# Editing an antibody Fv against the bacterial circadian clock protein KaiB

Target, KaiB: MSRYRFTLFVAGDTARSQRAYASLRRICRERLGDEFEIELVDVVSEPEKAEAHRILTTPTVLKEHPEPRRRITGDLSDATRVMAALGMEPGWPDLLHPA

Starting Fv, with heavy (HC) and light (LC) chains each numbered sequentially: VH: EVQLVQSGAEVKKPGASVKVSCKASGYRFGKHEYYWVRQAPGQGLEWIGEIAPLVSYRNFNEKFKSRATLTVDTSTSTAYLELSSLRSEDTAVYYCARENSHDYWGQGTLVTVSS VL: DIQMTQSPSSLSASVGDRVTITCKASQNVGIVVAWFQQKPGKAPKGLIYSASRLHSGVPSRFSGSGSGTDFTLTISSLQPEDFATYYCQQTGGTPKTFGQGTKVEIK

The two are predicted to dock like this:
């Protein structure tokens, strides 16, 4: 499978966690259409996954596929910052609104 | 193996509410979005809304937003759709489905609204 | 709401026929269109996502194409198990609307 894969680490069901998910989902939908998957990990209920990936703060996004792997921590509301950090450069196709 | 098993058929009077359950098995429940679709007899499919359980993310078809509630119980790996102020045009089979590349659907729940 | 209009509403075909079903979006949806198969009394089954990508386990006789507003599902050689109703869906906007369906019947 050649879909983009992301993991979003959050700490519990909070307004911060909801905003992080909504922001990442919006960015992915705008740039990737249906060509992405987001796996959610609650570090409170799954601390071992957070440890395995060295997650120190939340929210944290890992872009797991395609290479290169990237991560961004903190506020995900700035789409330009998120895209740059995850290697989703300006000029990636807008799959929802091409041309 | 992923299975989505829905609650049984229901008969309701106009003005009542119904709560349809969708139990997930074979997966960690909270990792993915779930969505709901309905199909009136002899009609096409209508998207109702979606939920991401871990973060209380919800998104609705505006048509249903005032009457539909999407909830989850993570301890039982179950998603719920509650539809209030039922009318005869709400008679339909209600499906839950999981969003990912494998396209998993529940078996459907018939809700009949009649006086 | 983005409307999805399928053509034809129904068709009759024989085993071995090439079947083509079209779907037109009321506005540009890029490639974010899915196709589903539904048999009577059963839940829909996903066939195609992102206009042309087959779901795992879907036979290669199914194919999808298109972008923007015009989309096509093709069955290259119709099999007995393919007699069903087919739906397109756009997933780019909210609500994620379906076409009205195309019933494929035995000739």
């Amino acid at each position: 499978m050649s879909r983009y894969r992301f993991t979003l680490f959050v700490a519990g069901d909070t307004a911060r966690s909801q905003r992080a998910y909504a922001s990442l989902r919006r960015i992915c939908r705008e740039r990737l259409g249906d060509e992405f998957e987001i796996e959610l990990v609650d570090v409170v209920s799954e601390p071992e996954k957070a440890e395995a990936h060295r997650i120190l703060t939340t929210p944290t996004v890992l872009k797991e596929h395609p290479e290169p792997r990237r991560r961004i921590t903190g506020d995900l509301s700035d789409a330009t910052r998120v895209m740059a950090a995850l290697g989703m450069e300006p000029g990636w196709p807008d799959l929802l609104h091409p041309a | 193996e992923v299975q989505l098993v829905q609650s049984g058929a229901e008969v309701k009077k106009p003005g009542a509410s119904v709560k349809v359950s969708c139990k997930a098995s074979g997966y960690r429940f909270g990792k993915h979005e779930y969505y709901w679709v309905r199909q009136a007899p002899g009609q096409g499919l209508e998207w109702i809304g979606e939920i991401a359980p871990l973060v209380s993310y919800r998104n609705f078809n505006e048509k249903f937003k005032s009457r539909a509630t999407l909830t989850v119980d993570t301890s039982t790996s179950t998603a719920y759709l509650e539809l209030s102020s039922l009318r005869s045009e709400d008679t339909a089979v209600y499906y839950c489905a999981r969003e990912n590349s494998h396209d998993y659907w529940g078996q459907g729940t018939l809700v009949t609204v009649s006086s | 709401d983005i409307q999805m209009t399928q053509s034809p509403s129904s068709l009759s075909a024989s085993v071995g026929d090439r079947v083509t079903i079209t779907c037109k979006a009321s506005q540009n949806v890029g490639i974010v269109v899915a196709w589903f198969q539904q048999k009577p009394g059963k839940a829909p089954k996903g066939l195609i996502y992102s206009a042309s990508r087959l779901h795992s386990g879907v036979p290669s006789r199914f194919s999808g194409s298109g972008s923007g507003t015009d989309f096509t599902l093709t069955i290259s050689s119709l099999q007995p198990e393919d007699f069903a109703t087919y739906y397109c869906q756009q997933t780019g906007g909210t609500p994620k609307t379906f076409g009205q369906g195309t019933k494929v019947e035995i000739k």

All structures and outcomes below were predicted by a structural model and, though plausible, have not been measured.

## Candidate 1

HC p.Ser101Leu + LC p.Val32Glu replaced a serine resting on KaiB Met1 and a valine lying against KaiB Gly33, Asp34 and Leu96. Predicted affinity decreased, and the starting design was retained. The variant could not be placed reliably on the target. Repulsion between the glutamate and KaiB Asp34 was a possible cause, although either edit could have been responsible.

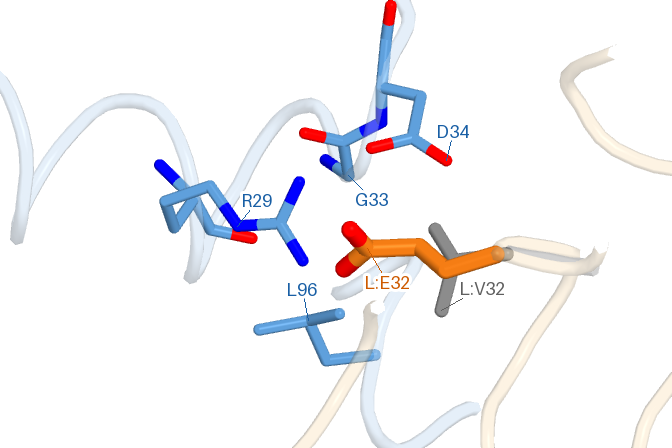
LC p.Val32Glu overlaid on the earlier pose near KaiB Gly33, Asp34 and Leu96, with the old side chain gray, the new one orange and target residues blue. The close-ups each come from a single predicted structure, whose polar contacts are dashed; some don't hold up in repeat predictions, and the text doesn't count them.

## Candidate 2

In LC p.Thr91Arg + LC p.Gly92Leu, the threonine had hydrogen-bonded to KaiB Asp34 and, through its backbone, Arg29. The glycine had only grazed KaiB Arg29 and Leu96. The modelled interface improved, and both edits were kept. LC Arg91 formed a salt bridge with KaiB Asp34, despite lying near the positive Arg29, while LC Leu92 covered KaiB Arg29, Glu30 and Leu96. Charge pairing, added packing or both could explain the gain.

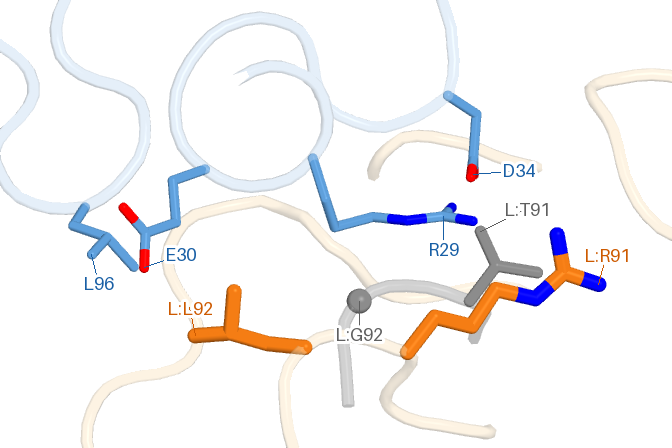
LC p.Thr91Arg + LC p.Gly92Leu with KaiB Arg29, Glu30, Asp34 and Leu96.

## Candidate 3

HC p.Glu33Val + LC p.Gly30Tyr removed a glutamate that hydrogen-bonded to KaiB Tyr21 and paired with Arg25, along with a glycine that skimmed KaiB Leu95. This candidate was predicted to bind better and became the best design so far. HC Val33 lay against KaiB Arg25, and LC Tyr30 against KaiB Leu96. The lost salt bridge may have been dispensable because HC Glu50 and Glu99 also paired with that arginine.

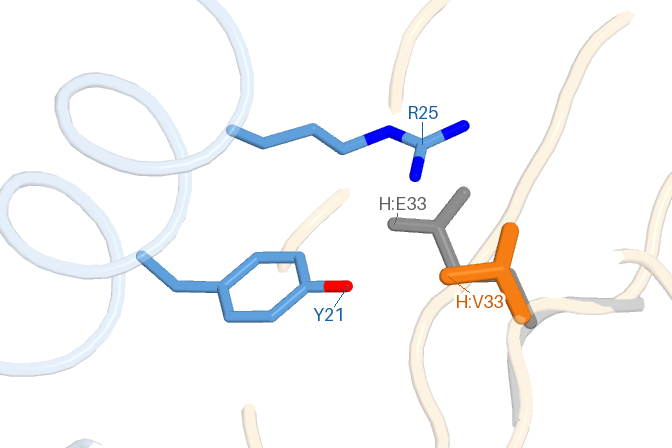
HC p.Glu33Val with KaiB Tyr21 and Arg25.

## Candidate 4

Before HC p.Ser56Gly + HC p.Ser101Ile, the first serine hydrogen-bonded to KaiB Asp13 and touched Gln18, while the second hardly reached KaiB Arg3 and Glu37. The pair was predicted to be harmless but no better, and was not kept. The glycine gave up those hydrogen bonds, and the isoleucine only brushed KaiB Arg3. The bonds may have been worth little, as often happens where water competes for polar groups.

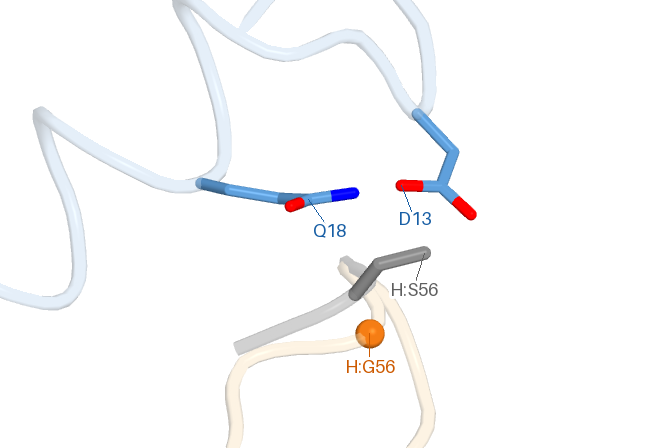
HC p.Ser56Gly with KaiB Asp13 and Gln18.

## Candidate 5

LC p.Lys96Glu reversed the charge of a lysine close to the likewise positive KaiB Arg25 and Arg29. The edit was predicted to be harmful and was dropped. The glutamate made only marginal contact with KaiB Arg29 and formed no salt bridge, while HC Tyr57 lost a hydrogen bond to KaiB Arg25. An opposite charge probably offered little without the reach or orientation to pair.

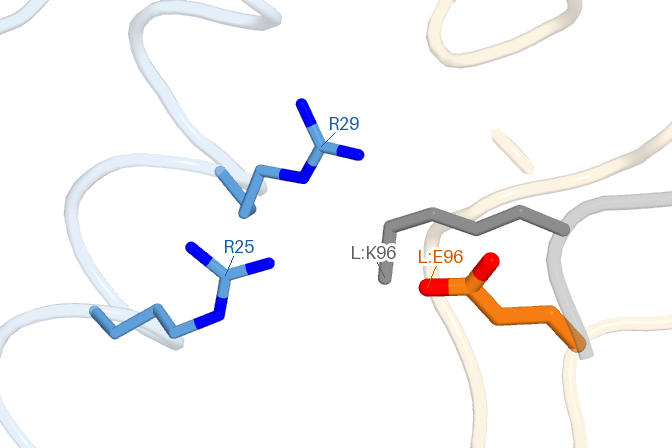
LC p.Lys96Glu with KaiB Arg25 and Arg29.

## Candidate 6

HC p.Ala52Leu enlarged an alanine in the CDR-H2 loop that touched KaiB Tyr21. Predicted affinity increased greatly, and the edit was carried forward. The leucine spanned KaiB Tyr21, on a helix, and Leu40, on a strand. HC Lys31 also gained a hydrogen bond to the KaiB Leu40 backbone and a salt bridge with Glu46, although HC Ser56 and Tyr57 lost some contacts. The leucine probably filled hydrophobic space that alanine had left empty.

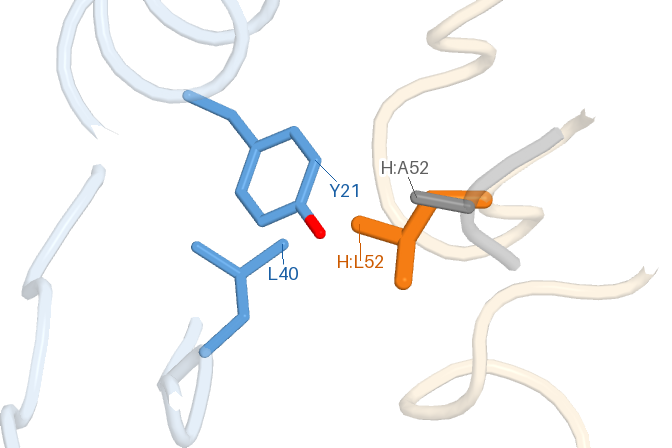
HC p.Ala52Leu with KaiB Tyr21 and Leu40.

## Candidate 7

HC p.Tyr57Leu + LC p.Val32Ser + LC p.Lys96Tyr changed a tyrosine lying on KaiB Tyr21, Ala22 and Arg25, a valine against KaiB Gly33, and the lysine near KaiB Arg25 and Arg29. Together the edits were predicted to boost binding, and all were adopted.

HC Leu57 settled against KaiB Gln18 and Tyr21, LC Ser32 hydrogen-bonded to the KaiB Arg29 backbone, and LC Tyr96 hydrogen-bonded to both arginines. Unlike the earlier glutamate, this tyrosine replaced repulsion with direct bonds, which plausibly helped, though its share was not isolated.

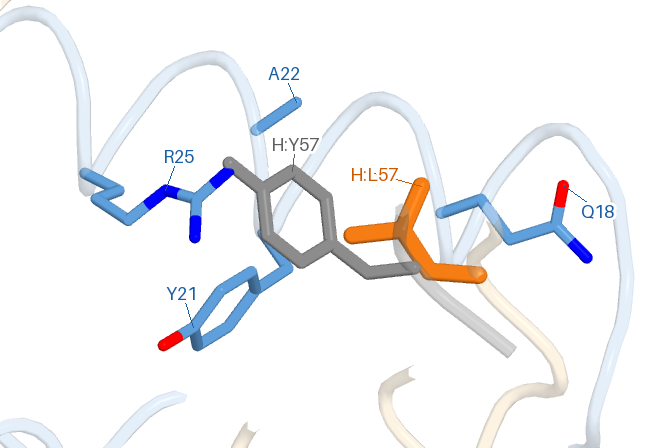
HC p.Tyr57Leu with KaiB Gln18, Tyr21, Ala22 and Arg25.

## Candidate 8

LC p.Ser32Thr + LC p.Arg91Tyr altered the serine bonded to the KaiB Arg29 backbone and the arginine paired with KaiB Asp34. The modelled interface deteriorated, so neither edit was retained. The threonine touched KaiB Arg29 without the hydrogen bond, and the tyrosine exchanged the salt bridge for a hydrogen bond. The Fv also shifted, costing HC Lys31 its bonds to KaiB Glu39, Leu40 and Glu46. A changed fit at the LC apparently disturbed the HC too.

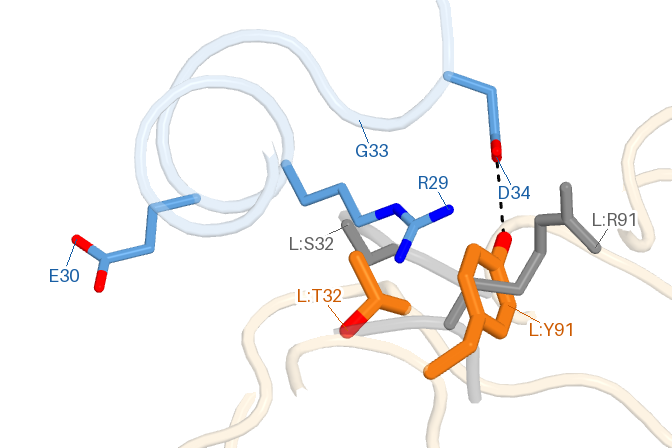
LC p.Ser32Thr + LC p.Arg91Tyr with KaiB Arg29, Glu30, Gly33 and Asp34.

## Candidate 9

LC p.Tyr30His + LC p.Ser50His replaced residues hydrogen-bonded to KaiB Glu30 and the Asp34 backbone, respectively. The candidate was predicted to bind much worse and was discarded. LC His30 preserved the tyrosine's contacts, but LC His50 lost the backbone bond and lay against KaiB Leu32 and Gly33. Nearby packing on KaiB Asp34 and Glu35 was also lost, making bulk at LC position 50 the likelier cause.

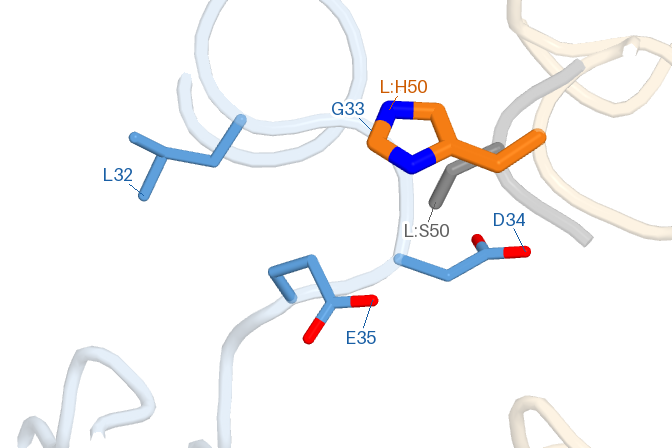
LC p.Ser50His with KaiB Leu32, Gly33, Asp34 and Glu35.

## Candidate 10

In LC p.Ile31Leu + LC p.Tyr49Arg, the isoleucine had rested on KaiB Gly33, and the framework tyrosine on KaiB Asp34 and Glu35. Predicted affinity was essentially unchanged, and the best design so far stood. The arginine kept the packing and added a salt bridge with KaiB Glu35, whereas the leucine made only faint contact. Gains and losses may have cancelled.

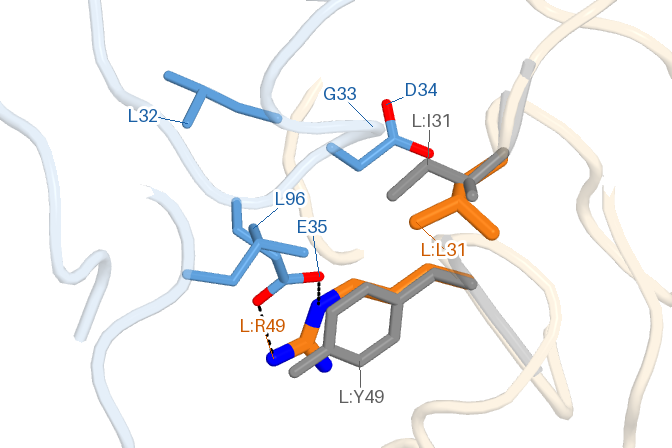
LC p.Ile31Leu + LC p.Tyr49Arg with KaiB Gly33, Asp34, Glu35 and Leu96.

## Candidate 11

HC p.Arg28Phe + HC p.Ser101Tyr replaced an arginine paired with KaiB Glu39 but close to Lys49, and a serine that hydrogen-bonded to KaiB Arg3 and touched Asp34. The edits were predicted to be neutral and were left behind. The phenylalanine found no lasting partner, while the tyrosine lay on KaiB Arg3 and Asp34. Removing an attraction together with a repulsion may have cost little overall.

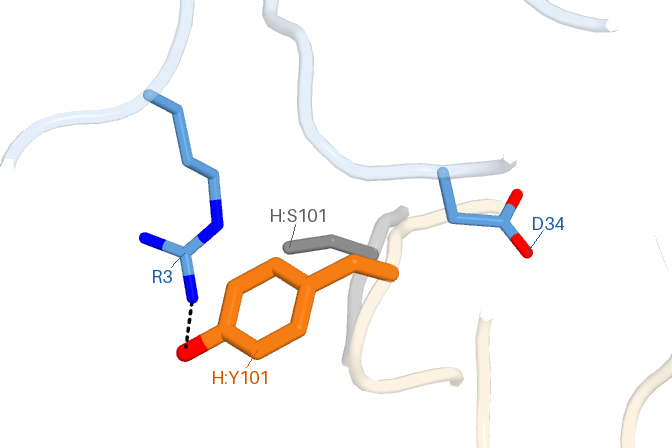
HC p.Ser101Tyr with KaiB Arg3 and Asp34.

## Candidate 12

LC p.Leu92Glu + LC p.Tyr96Trp changed the leucine covering KaiB Arg26, Arg29 and Glu30 and the tyrosine bonded to KaiB Arg25 and Arg29. Predicted affinity decreased sharply, and the pair was rejected. No dependable binding geometry emerged, leaving the cause uncertain. Glutamate would bring negative charge near KaiB Glu30, while tryptophan is bulkier than tyrosine and lacks its hydroxyl.

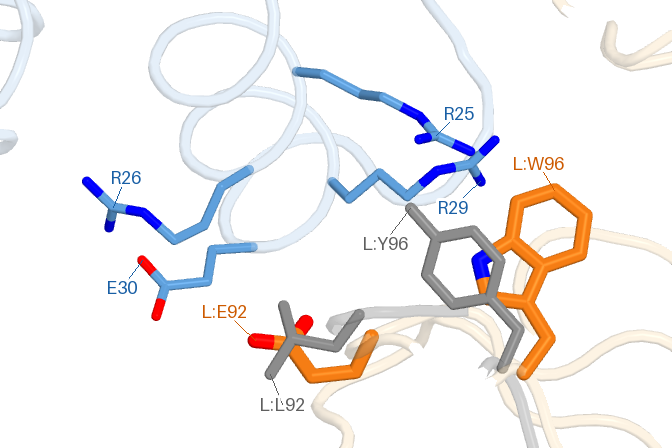
LC p.Leu92Glu + LC p.Tyr96Trp with KaiB Arg25, Arg26, Arg29 and Glu30.

## Candidate 13

HC p.Val33Ala + LC p.Thr94Glu shortened a valine that by now touched KaiB Tyr21 and replaced a threonine at the fringe of KaiB Arg25. The modelled interface deteriorated markedly, and the edits were dropped. Both new residues scarcely reached KaiB Arg25, and LC Tyr30 lost its hydrogen bond to KaiB Glu30. Lost packing on the target tyrosine or an unpaired charge could have contributed.

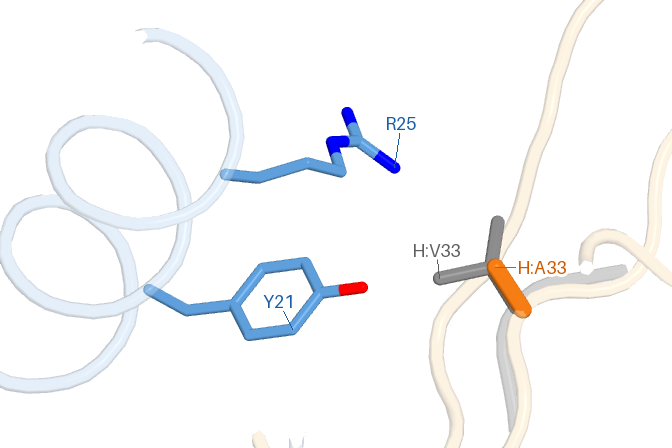
HC p.Val33Ala with KaiB Tyr21 and Arg25.

## Candidate 14

LC p.Ser32Tyr put an aromatic ring in place of the serine bonded to the KaiB Arg29 backbone. This edit alone was predicted to diminish binding severely and was not kept. The model found no convincing arrangement for the complex. A position so near the target backbone probably had no room for tyrosine.

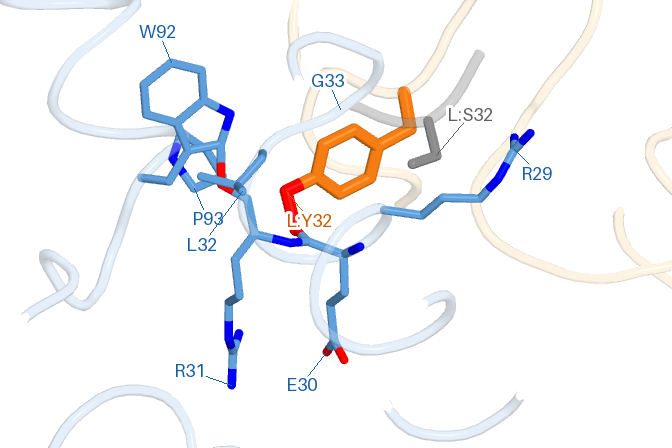
LC p.Ser32Tyr with KaiB Arg29 through Gly33, Trp92 and Pro93.

## Candidate 15

LC p.Ile31Met + LC p.Arg91Ala replaced the isoleucine on KaiB Gly33 and the arginine that lay along KaiB Arg29 and paired with Asp34. The variant was predicted to bind worse than the best design so far and was set aside. Methionine made no persistent contact, and alanine retained only its backbone hydrogen bond to KaiB Arg29. As in candidate 8, the decline accompanied loss of the salt bridge, suggesting that it mattered.

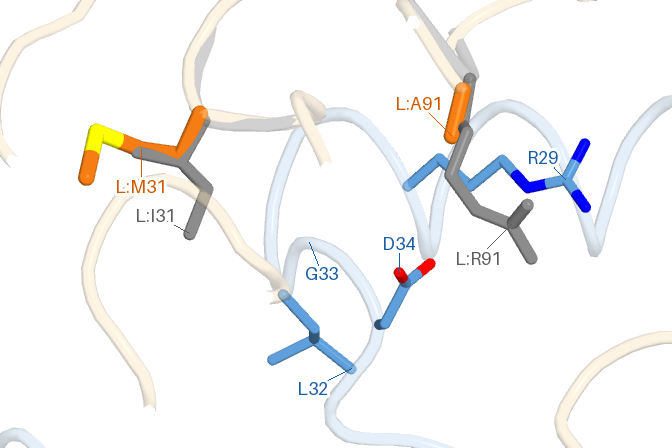
LC p.Ile31Met + LC p.Arg91Ala with KaiB Arg29, Leu32, Gly33 and Asp34.

## Candidate 16

HC p.Leu54Ile + LC p.Ser50Gln + LC p.Leu92Tyr altered a leucine on KaiB Leu40 and Asp42, the serine bonded to the KaiB Asp34 backbone, and the leucine over KaiB Arg26, Arg29 and Glu30. The combination was predicted to be very harmful and was rejected. Its placement was too uncertain to assign contacts. Crowding at LC position 50 would agree with candidate 9, but the other edits could not be excluded.

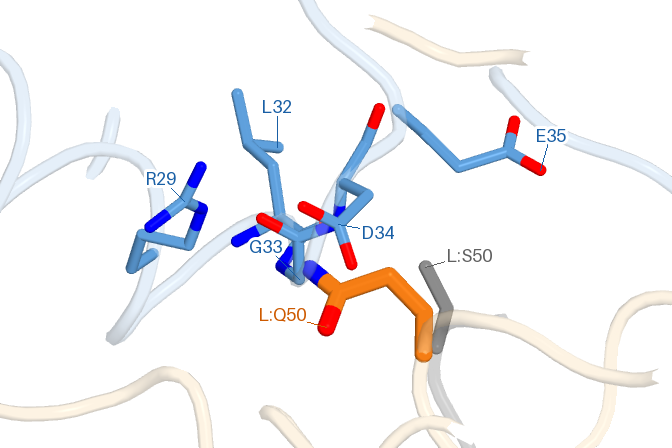
LC p.Ser50Gln overlaid on the earlier pose near KaiB Arg29 and Leu32 through Glu35.

## Candidate 17

HC p.Val33Arg + HC p.Val55Tyr enlarged valines that touched, respectively, KaiB Tyr21 and the KaiB patch of Asp13, Ser17, Gln18 and Leu40. A large decrease in predicted affinity followed, and neither edit was kept. No trustworthy complex was obtained. The arginine may have been repelled by KaiB Arg25, or the tyrosine may have overfilled a snug site.

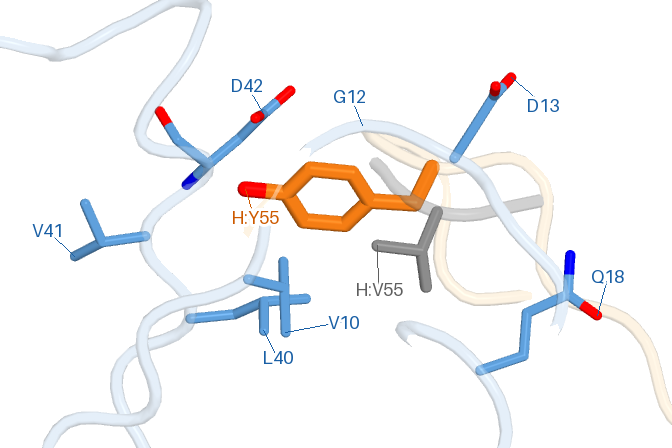
HC p.Val55Tyr overlaid on the earlier pose near KaiB Asp13, Gln18, Leu40 and Asp42.

## What the predictions favored

Candidate 7 was the best design overall, with a confidently modelled interface and much higher predicted affinity than the start. It carried HC p.Glu33Val + p.Ala52Leu + p.Tyr57Leu and LC p.Gly30Tyr + p.Val32Ser + p.Thr91Arg + p.Gly92Leu + p.Lys96Tyr.

Final Fv: VH: EVQLVQSGAEVKKPGASVKVSCKASGYRFGKHVYYWVRQAPGQGLEWIGEILPLVSLRNFNEKFKSRATLTVDTSTSTAYLELSSLRSEDTAVYYCARENSHDYWGQGTLVTVSS VL: DIQMTQSPSSLSASVGDRVTITCKASQNVYISVAWFQQKPGKAPKGLIYSASRLHSGVPSRFSGSGSGTDFTLTISSLQPEDFATYYCQQRLGTPYTFGQGTKVEIK

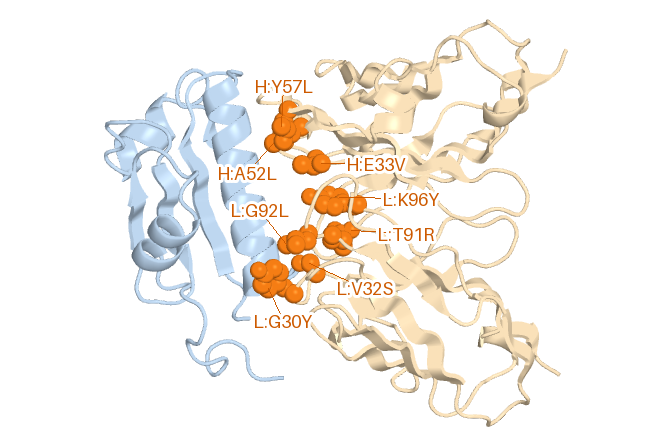
The final complex, with KaiB pale blue, the Fv pale orange and side chains that differ from the start as orange spheres.

Around KaiB Tyr21 and Leu40, the predictions favored medium-sized aliphatic residues: valine at HC positions 33 and 55 and leucine at 52, 54 and 57. HC Leu52 had the clearest support, because its large gain came from an isolated edit.

Around KaiB Arg25, Arg29 and Asp34, they favored polar groups placed to bond directly. HC Glu50 and Glu99, never varied, paired with the arginines, LC Tyr96 hydrogen-bonded to them, and LC Arg91 paired with the aspartate, while LC Leu92 and Tyr30 covered the adjoining helix. Small serines at LC positions 32 and 50 suited the nearby target backbone. Most of these preferences were inferred from combined edits.

HC positions 28, 56 and 101 and LC positions 31 and 49 tolerated some substitutions without net benefit. The predictions argued against bulk at LC positions 32 and 50 and, less certainly, HC position 55. They also disfavored stripping the charge from LC Arg91 and adding glutamates to the LC merely because KaiB arginines lay nearby.